# Designing an antibody Fv against a Geodermatophilaceae N-acetyltransferase

The target is an N-acetyltransferase from Geodermatophilaceae, possibly a single domain of it.

Target sequence: MRGVRGRRLPLRGAAGGHALGPGAGARAAGRSDPGPRRLVVTGPRLRVPTAADADRWSELFDDAAVMRFIGSGEVRDRPYYAGLVQRQQELAGATGLCLFSVVVDGEVVGFAGIHPWSHPWGPTGSLEAGWRLGRRFWGRGLATAAARAAVGLARERGVDRLVSMVHAENAASAAVARRLGMTPSALHRSPDGAPVQEFGLLLG

Starting Fv: VH: EVQLLESGGGLVQPGGSLRLSCAASGFTFERAGTSWVRQAPGKGLEWVSAILPDGSKTYYADSVKGRFTISRDNSKNTLYLQMNSLRAEDTAVYYCAKSDIRGTYWGQGTLVTVSS VL: DIQMTQSPSSLSASVGDRVTITCRASQSVEIFLNWYQQKPGKAPKLLIYAAKSLQSGVPSRFSGSGSGTDFTLTISSLQPEDFATYYCQQLYSAKSLTFGQGTKVEIK

The site spans a helical stretch at Q86–T95, another around R157, and neighboring loops and strands. Binder residues are marked VH or VL and numbered sequentially along each chain; unmarked residues belong to the target.

All structures and binding outcomes here are computed predictions, not measurements. Each candidate is compared with the parent, the best design so far.

## VL L97R

Does VL L97R enhance binding to the target?

Prediction: No, it greatly diminishes it. VL L97, in CDR-L3, rests against target A94. With arginine, the complex cannot be modelled confidently. A long, charged side chain probably suits this small nonpolar patch poorly.

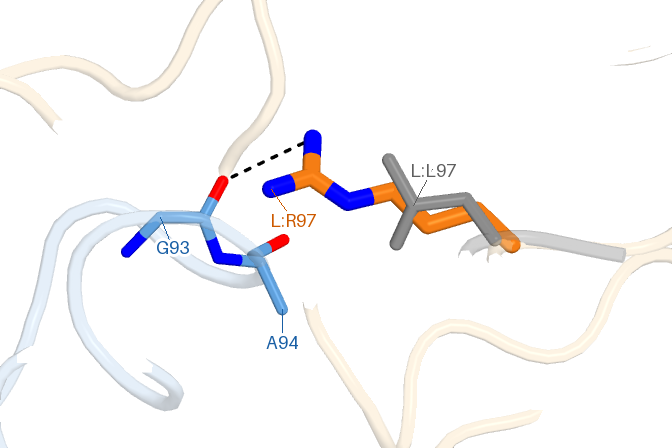
VL L97R near target G93 and A94, with the old side chain gray, the new one orange and target residues blue. Throughout, dashed lines are the polar contacts of just the one model drawn; the discussion ignores those that don't recur across predictions.

## VH P53Q + VL L91F

What is the verdict on VH P53Q + VL L91F?

Prediction: Beneficial, and this becomes the parent. In CDR-H2, proline only grazes G93, whereas glutamine lies against V48 and A92 and hydrogen-bonds to the G93 backbone. In CDR-L3, the larger phenylalanine keeps leucine's contact with target A94 and adds T95. Either substitution could contribute, although VL K95 loses its salt bridge to E90.

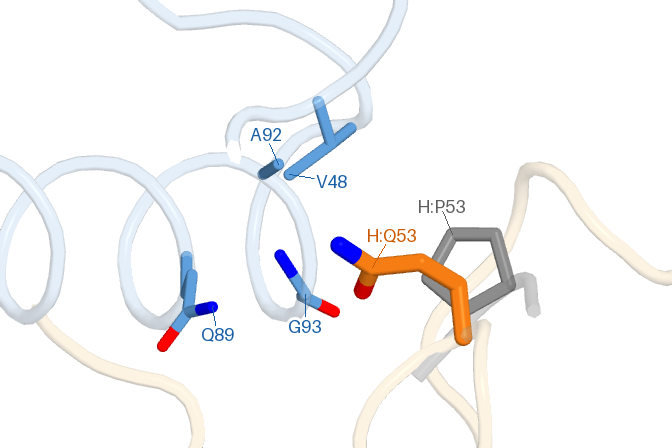
VH P53Q with target V48, Q89, A92 and G93.

## VH L52T + VH R102K

True or false: VH L52T + VH R102K weakens binding.

Prediction: True. The shorter threonine gives up leucine's packing on Q89, while lysine in CDR-H3 still touches R157 and G158, as arginine does. The pose shifts, and VH Q53 loses its hold on A92 and G93. The lost contacts point toward CDR-H2, but neither substitution is tested alone.

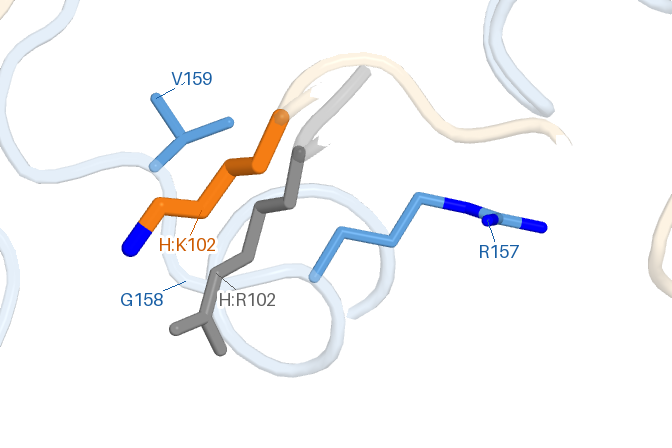
VH R102K beside target R157, G158 and V159.

## VH S99W

Is the effect of VH S99W on affinity positive, negative or null?

Prediction: Negative. Tryptophan touches target A94 as serine does, but the backbone hydrogen bond between VH D100 and that alanine disappears, along with VH Q53's contacts to A92 and G93. The bulky ring may keep neighboring residues from seating.

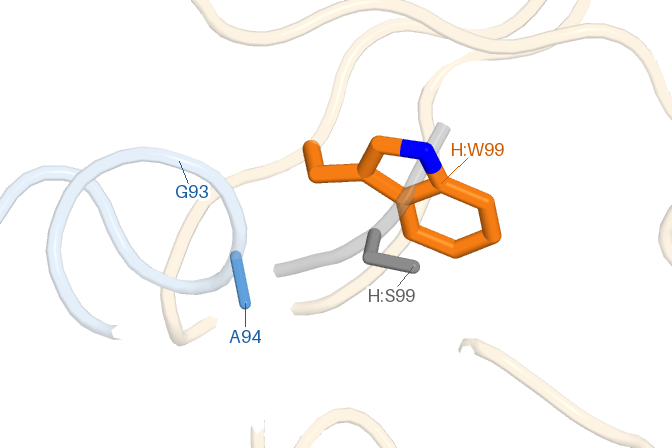
VH S99W against target G93 and A94.

## VH G33L

Up, down or flat: how does VH G33L affect binding?

Prediction: Flat, so the parent stays. This CDR-H1 position makes only glancing contact with either residue. The pose shifts, and VH R102 gains a hydrogen bond to the G158 backbone while packing on Q89, A92 and A94 is reduced. Gains and losses seem to cancel.

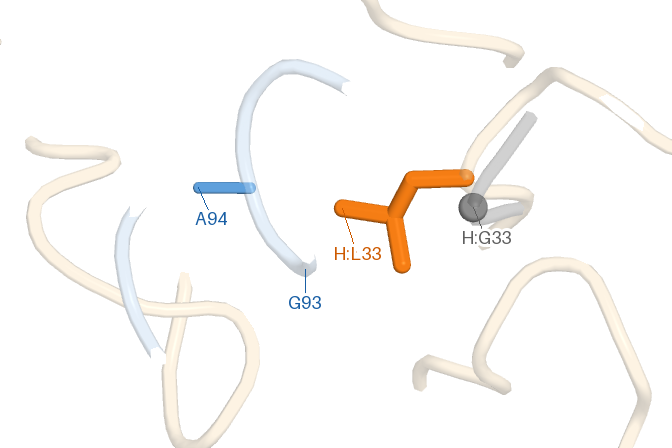
VH G33L near target G93 and A94, with the old binder laid onto the new pose.

## VH Q53I

Is binding worse or better with VH Q53I?

Prediction: Worse. Glutamine reaches V48, A92 and the G93 backbone, but isoleucine makes no lasting contact. Its branched, nonpolar side chain is shorter and cannot hydrogen-bond, which may explain the decline.

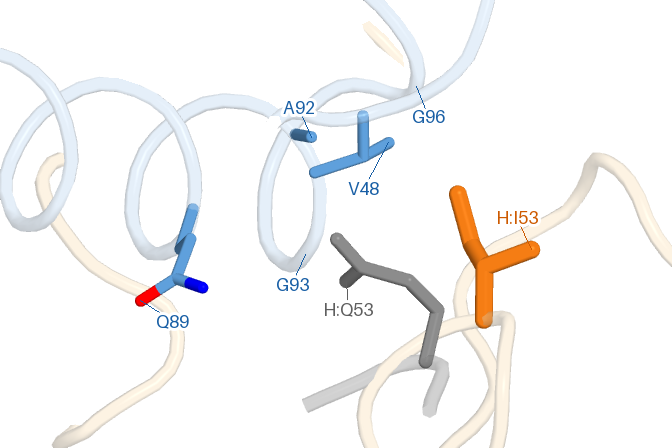
VH Q53I with target V48, Q89, A92, G93 and G96.

## VH Q53M

Is binding enhanced by VH Q53M?

Prediction: No, diminished. Methionine preserves the packing on V48 and A92 but not the hydrogen bond to G93. As with isoleucine, VH D100 also loses its backbone bond to target A94. Together, these candidates suggest that glutamine's amide matters beyond filling space.

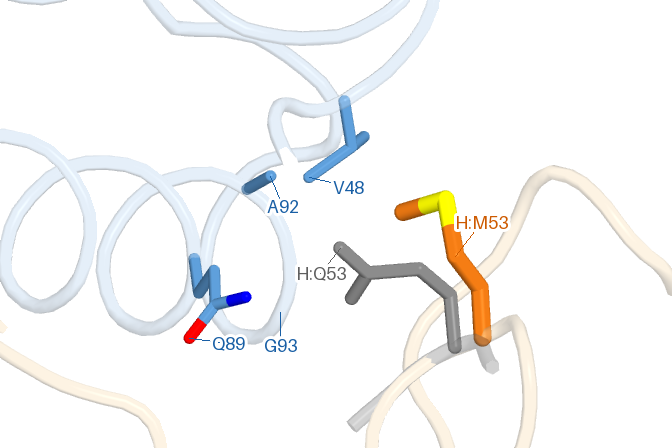
VH Q53M with target V48, Q89, A92 and G93.

## VH S56T + VL A94R

What is the verdict on VH S56T + VL A94R?

Prediction: Strongly detrimental, with no reliable pose. In the parent, VH S56 just brushes Q89, while VL A94 fits against E90 and G93 and forms a backbone hydrogen bond with E90. Crowding by arginine is a plausible cause, though threonine cannot be cleared.

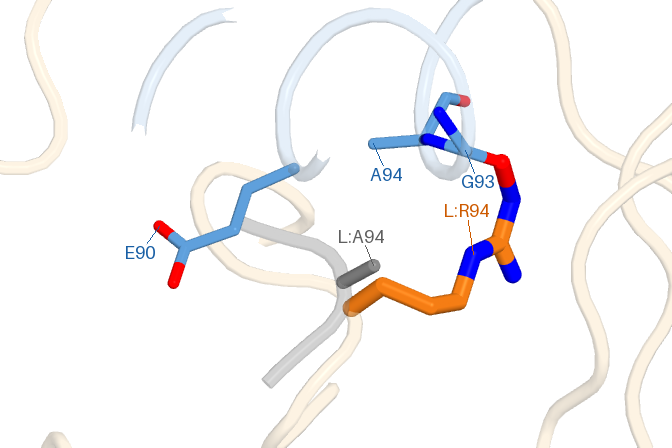
VL A94R near target E90, G93 and A94.

## VH R31I + VL A94S

True or false: VH R31I + VL A94S makes a weaker binder.

Prediction: True. VH position 31 stays at the fringe of the site with either residue. VL S94 still touches G93 but loses alanine's packing and backbone bond with E90. The pose shifts, and VH Q53 and VH D100 lose hydrogen bonds to the helix. Either substitution could be responsible.

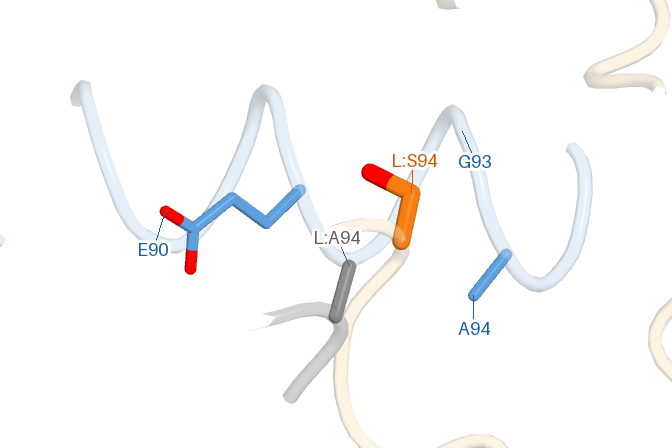
VL A94S beside target E90, G93 and A94.

## VH D100W + VL A94S

Does VH D100W + VL A94S have a positive, negative or null effect on affinity?

Prediction: Negative. Tryptophan lies against G96 and R157 but forfeits aspartate's salt bridge to R157 and its backbone bond to target A94. In the shifted pose, VL S94 keeps the backbone bond to E90 and adds another hydrogen bond there. The new contacts apparently fail to offset the losses.

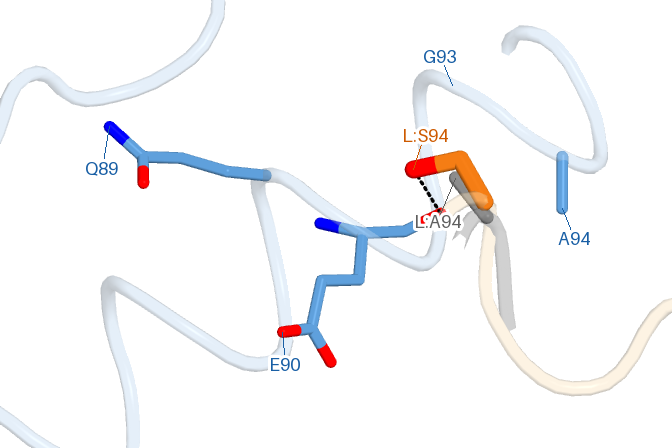
VL A94S with target Q89, E90, G93 and A94.

## VH Y59P + VL Y92R

Does binding go up, down or stay flat with VH Y59P + VL Y92R?

Prediction: Sharply down. VL Y92 packs and hydrogen-bonds with R87. Arginine keeps the packing and backbone bond but sets one positive charge beside another. Proline removes VH Y59's faint contact with E90 and could distort CDR-H2, where VH L52 loses Q89. Both effects may contribute.

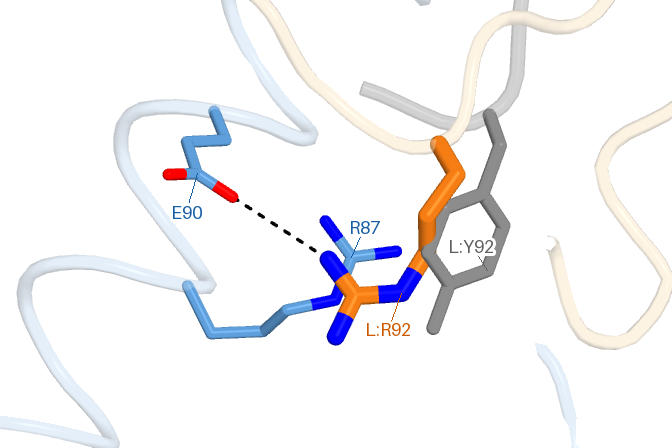
VL Y92R beside target R87 and E90.

## VH S99N + VL K95R

Is binding worse or better with VH S99N + VL K95R?

Prediction: Better, and both carry forward. Asparagine keeps serine's contact with target A94 and hydrogen-bonds to the G93 backbone, which VH Q53 now releases. Unlike tryptophan, it offers a compact polar group. Arginine adds a salt bridge to E90 where the parent's lysine only packs. The credit cannot be divided.

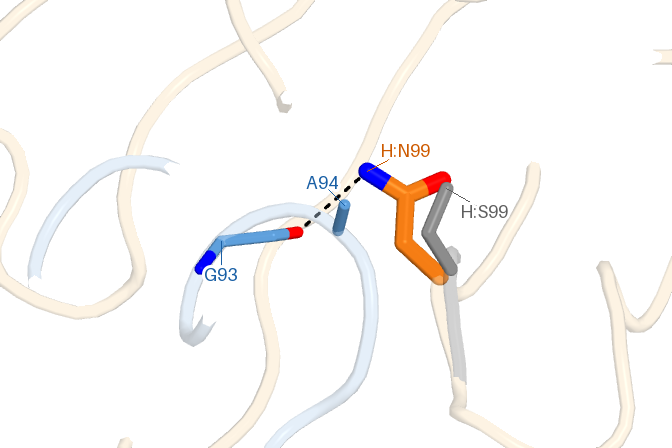
VH S99N against target G93 and A94.

## VL S93G

Does VL S93G enhance binding?

Prediction: No, it diminishes it. Serine hydrogen-bonds to E90, whereas glycine only skims the helix. Losing the hydroxyl is the likely cost, perhaps along with a more flexible CDR-L3.

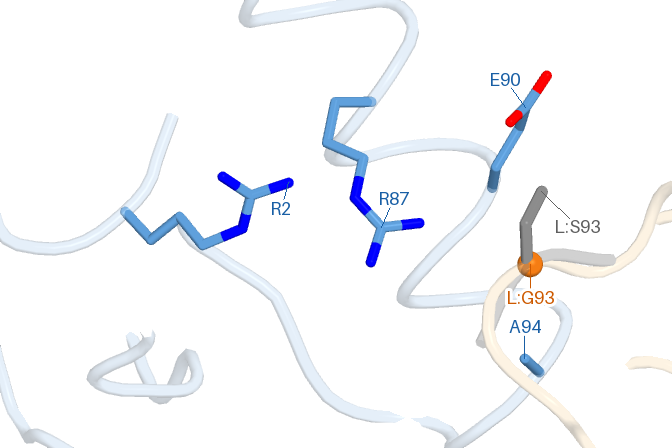
VL S93G with target R2, R87, E90 and A94.

## VH D100Y + VL S93K

What is the verdict on VH D100Y + VL S93K?

Prediction: Strongly detrimental, leaving the pose uncertain. The pair replaces both the aspartate that pairs with R157 and the serine that bonds to E90. Lysine might seem suited to a glutamate, but both new residues are larger and may not fit.

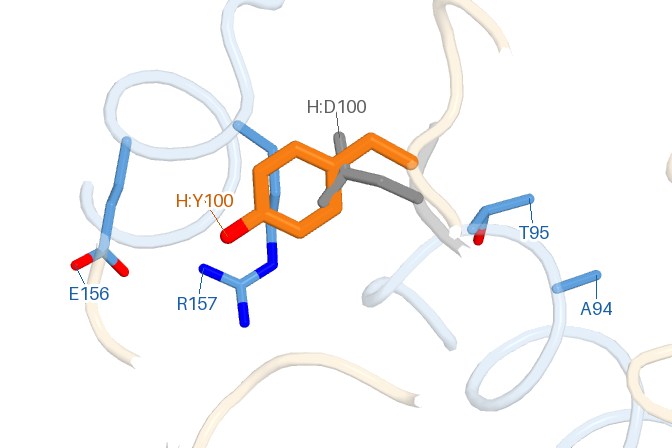
VH D100Y near target A94, T95, E156 and R157.

## VH Q53I + VH N99S

True or false: VH Q53I + VH N99S weakens binding.

Prediction: True, and by a wide margin. Isoleucine loses glutamine's contact with A92, and serine loses the G93 hydrogen bond and scarcely reaches target A94. VH L52 and VH K57 also release Q89. Removing both amides appears to loosen the VH grip along the helix.

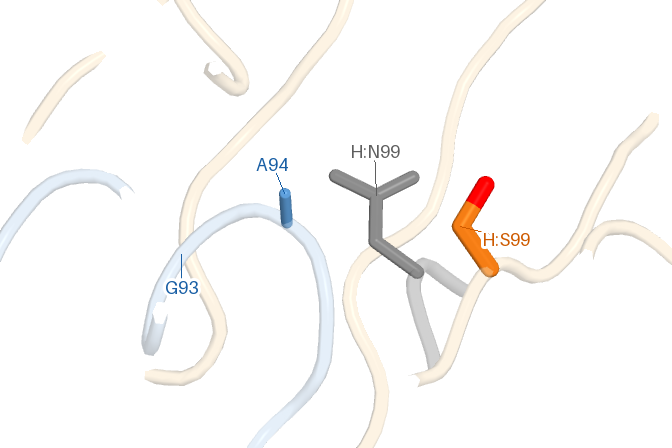
VH N99S near target G93 and A94.

## VL Y49D

Is the effect of VL Y49D on affinity positive, negative or null?

Prediction: Positive, and it is kept. The parent's framework tyrosine only grazes G158, and aspartate makes no stable target contact, so direct contacts do not explain the gain. The effect may be indirect: VH R102 now hydrogen-bonds to the G158 backbone and VH Q53 to that of A92, although VH K98 comes near the like-charged R157.

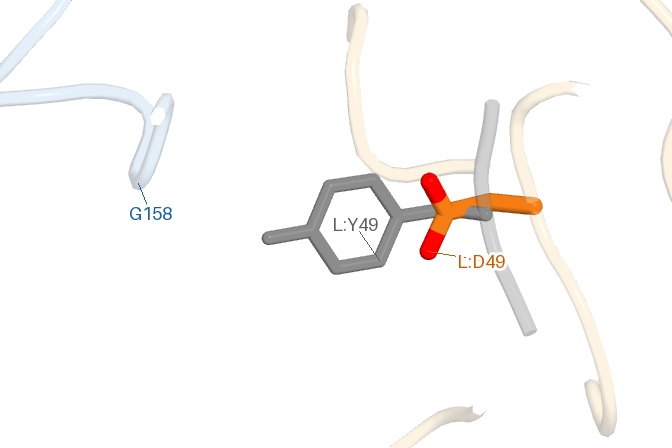
VL Y49D near target G158.

## What the target wants from a binder

The best design carries VH P53Q + VH S99N and VL Y49D + VL L91F + VL K95R. Its modelled interface is confident, and it is predicted to bind far better than the starting Fv.

Final Fv: VH: EVQLLESGGGLVQPGGSLRLSCAASGFTFERAGTSWVRQAPGKGLEWVSAILQDGSKTYYADSVKGRFTISRDNSKNTLYLQMNSLRAEDTAVYYCAKNDIRGTYWGQGTLVTVSS VL: DIQMTQSPSSLSASVGDRVTITCRASQSVEIFLNWYQQKPGKAPKLLIDAAKSLQSGVPSRFSGSGSGTDFTLTISSLQPEDFATYYCQQFYSARSLTFGQGTKVEIK

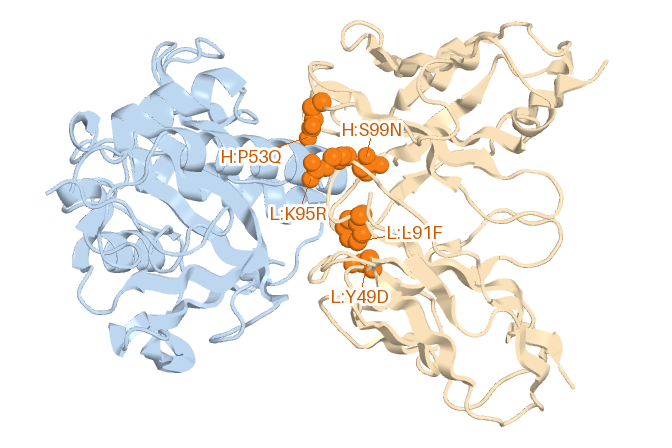
The final complex, with the target pale blue, the binder pale orange and side chains changed from the start as orange spheres.

Along the first helix, the predictions favor amides at VH 53 and VH 99, which reach the backbone at A92 and G93. Around E90, they favor a hydroxyl at VL 93, a small alanine at VL 94 and arginine at VL 95. Near R157, they favor aspartate at VH 100, and they prefer aspartate to tyrosine at VL 49, just outside the interface.

VH I101, VL F32 and VL F91 supply nonpolar packing around T95, VL Y92 covers R87, and VH L52 and VH K57 hold Q89. Of these, VH I101, VL F32 and VH K57 are never varied, so their importance is inferred from contacts alone.

The predictions disfavor isoleucine or methionine at VH 53, tryptophan at VH 99, glycine at VL 93 and arginine at VL 97. Paired substitutions also caution, less conclusively, against aromatics at VH 100 and long positive side chains at VL 92–94.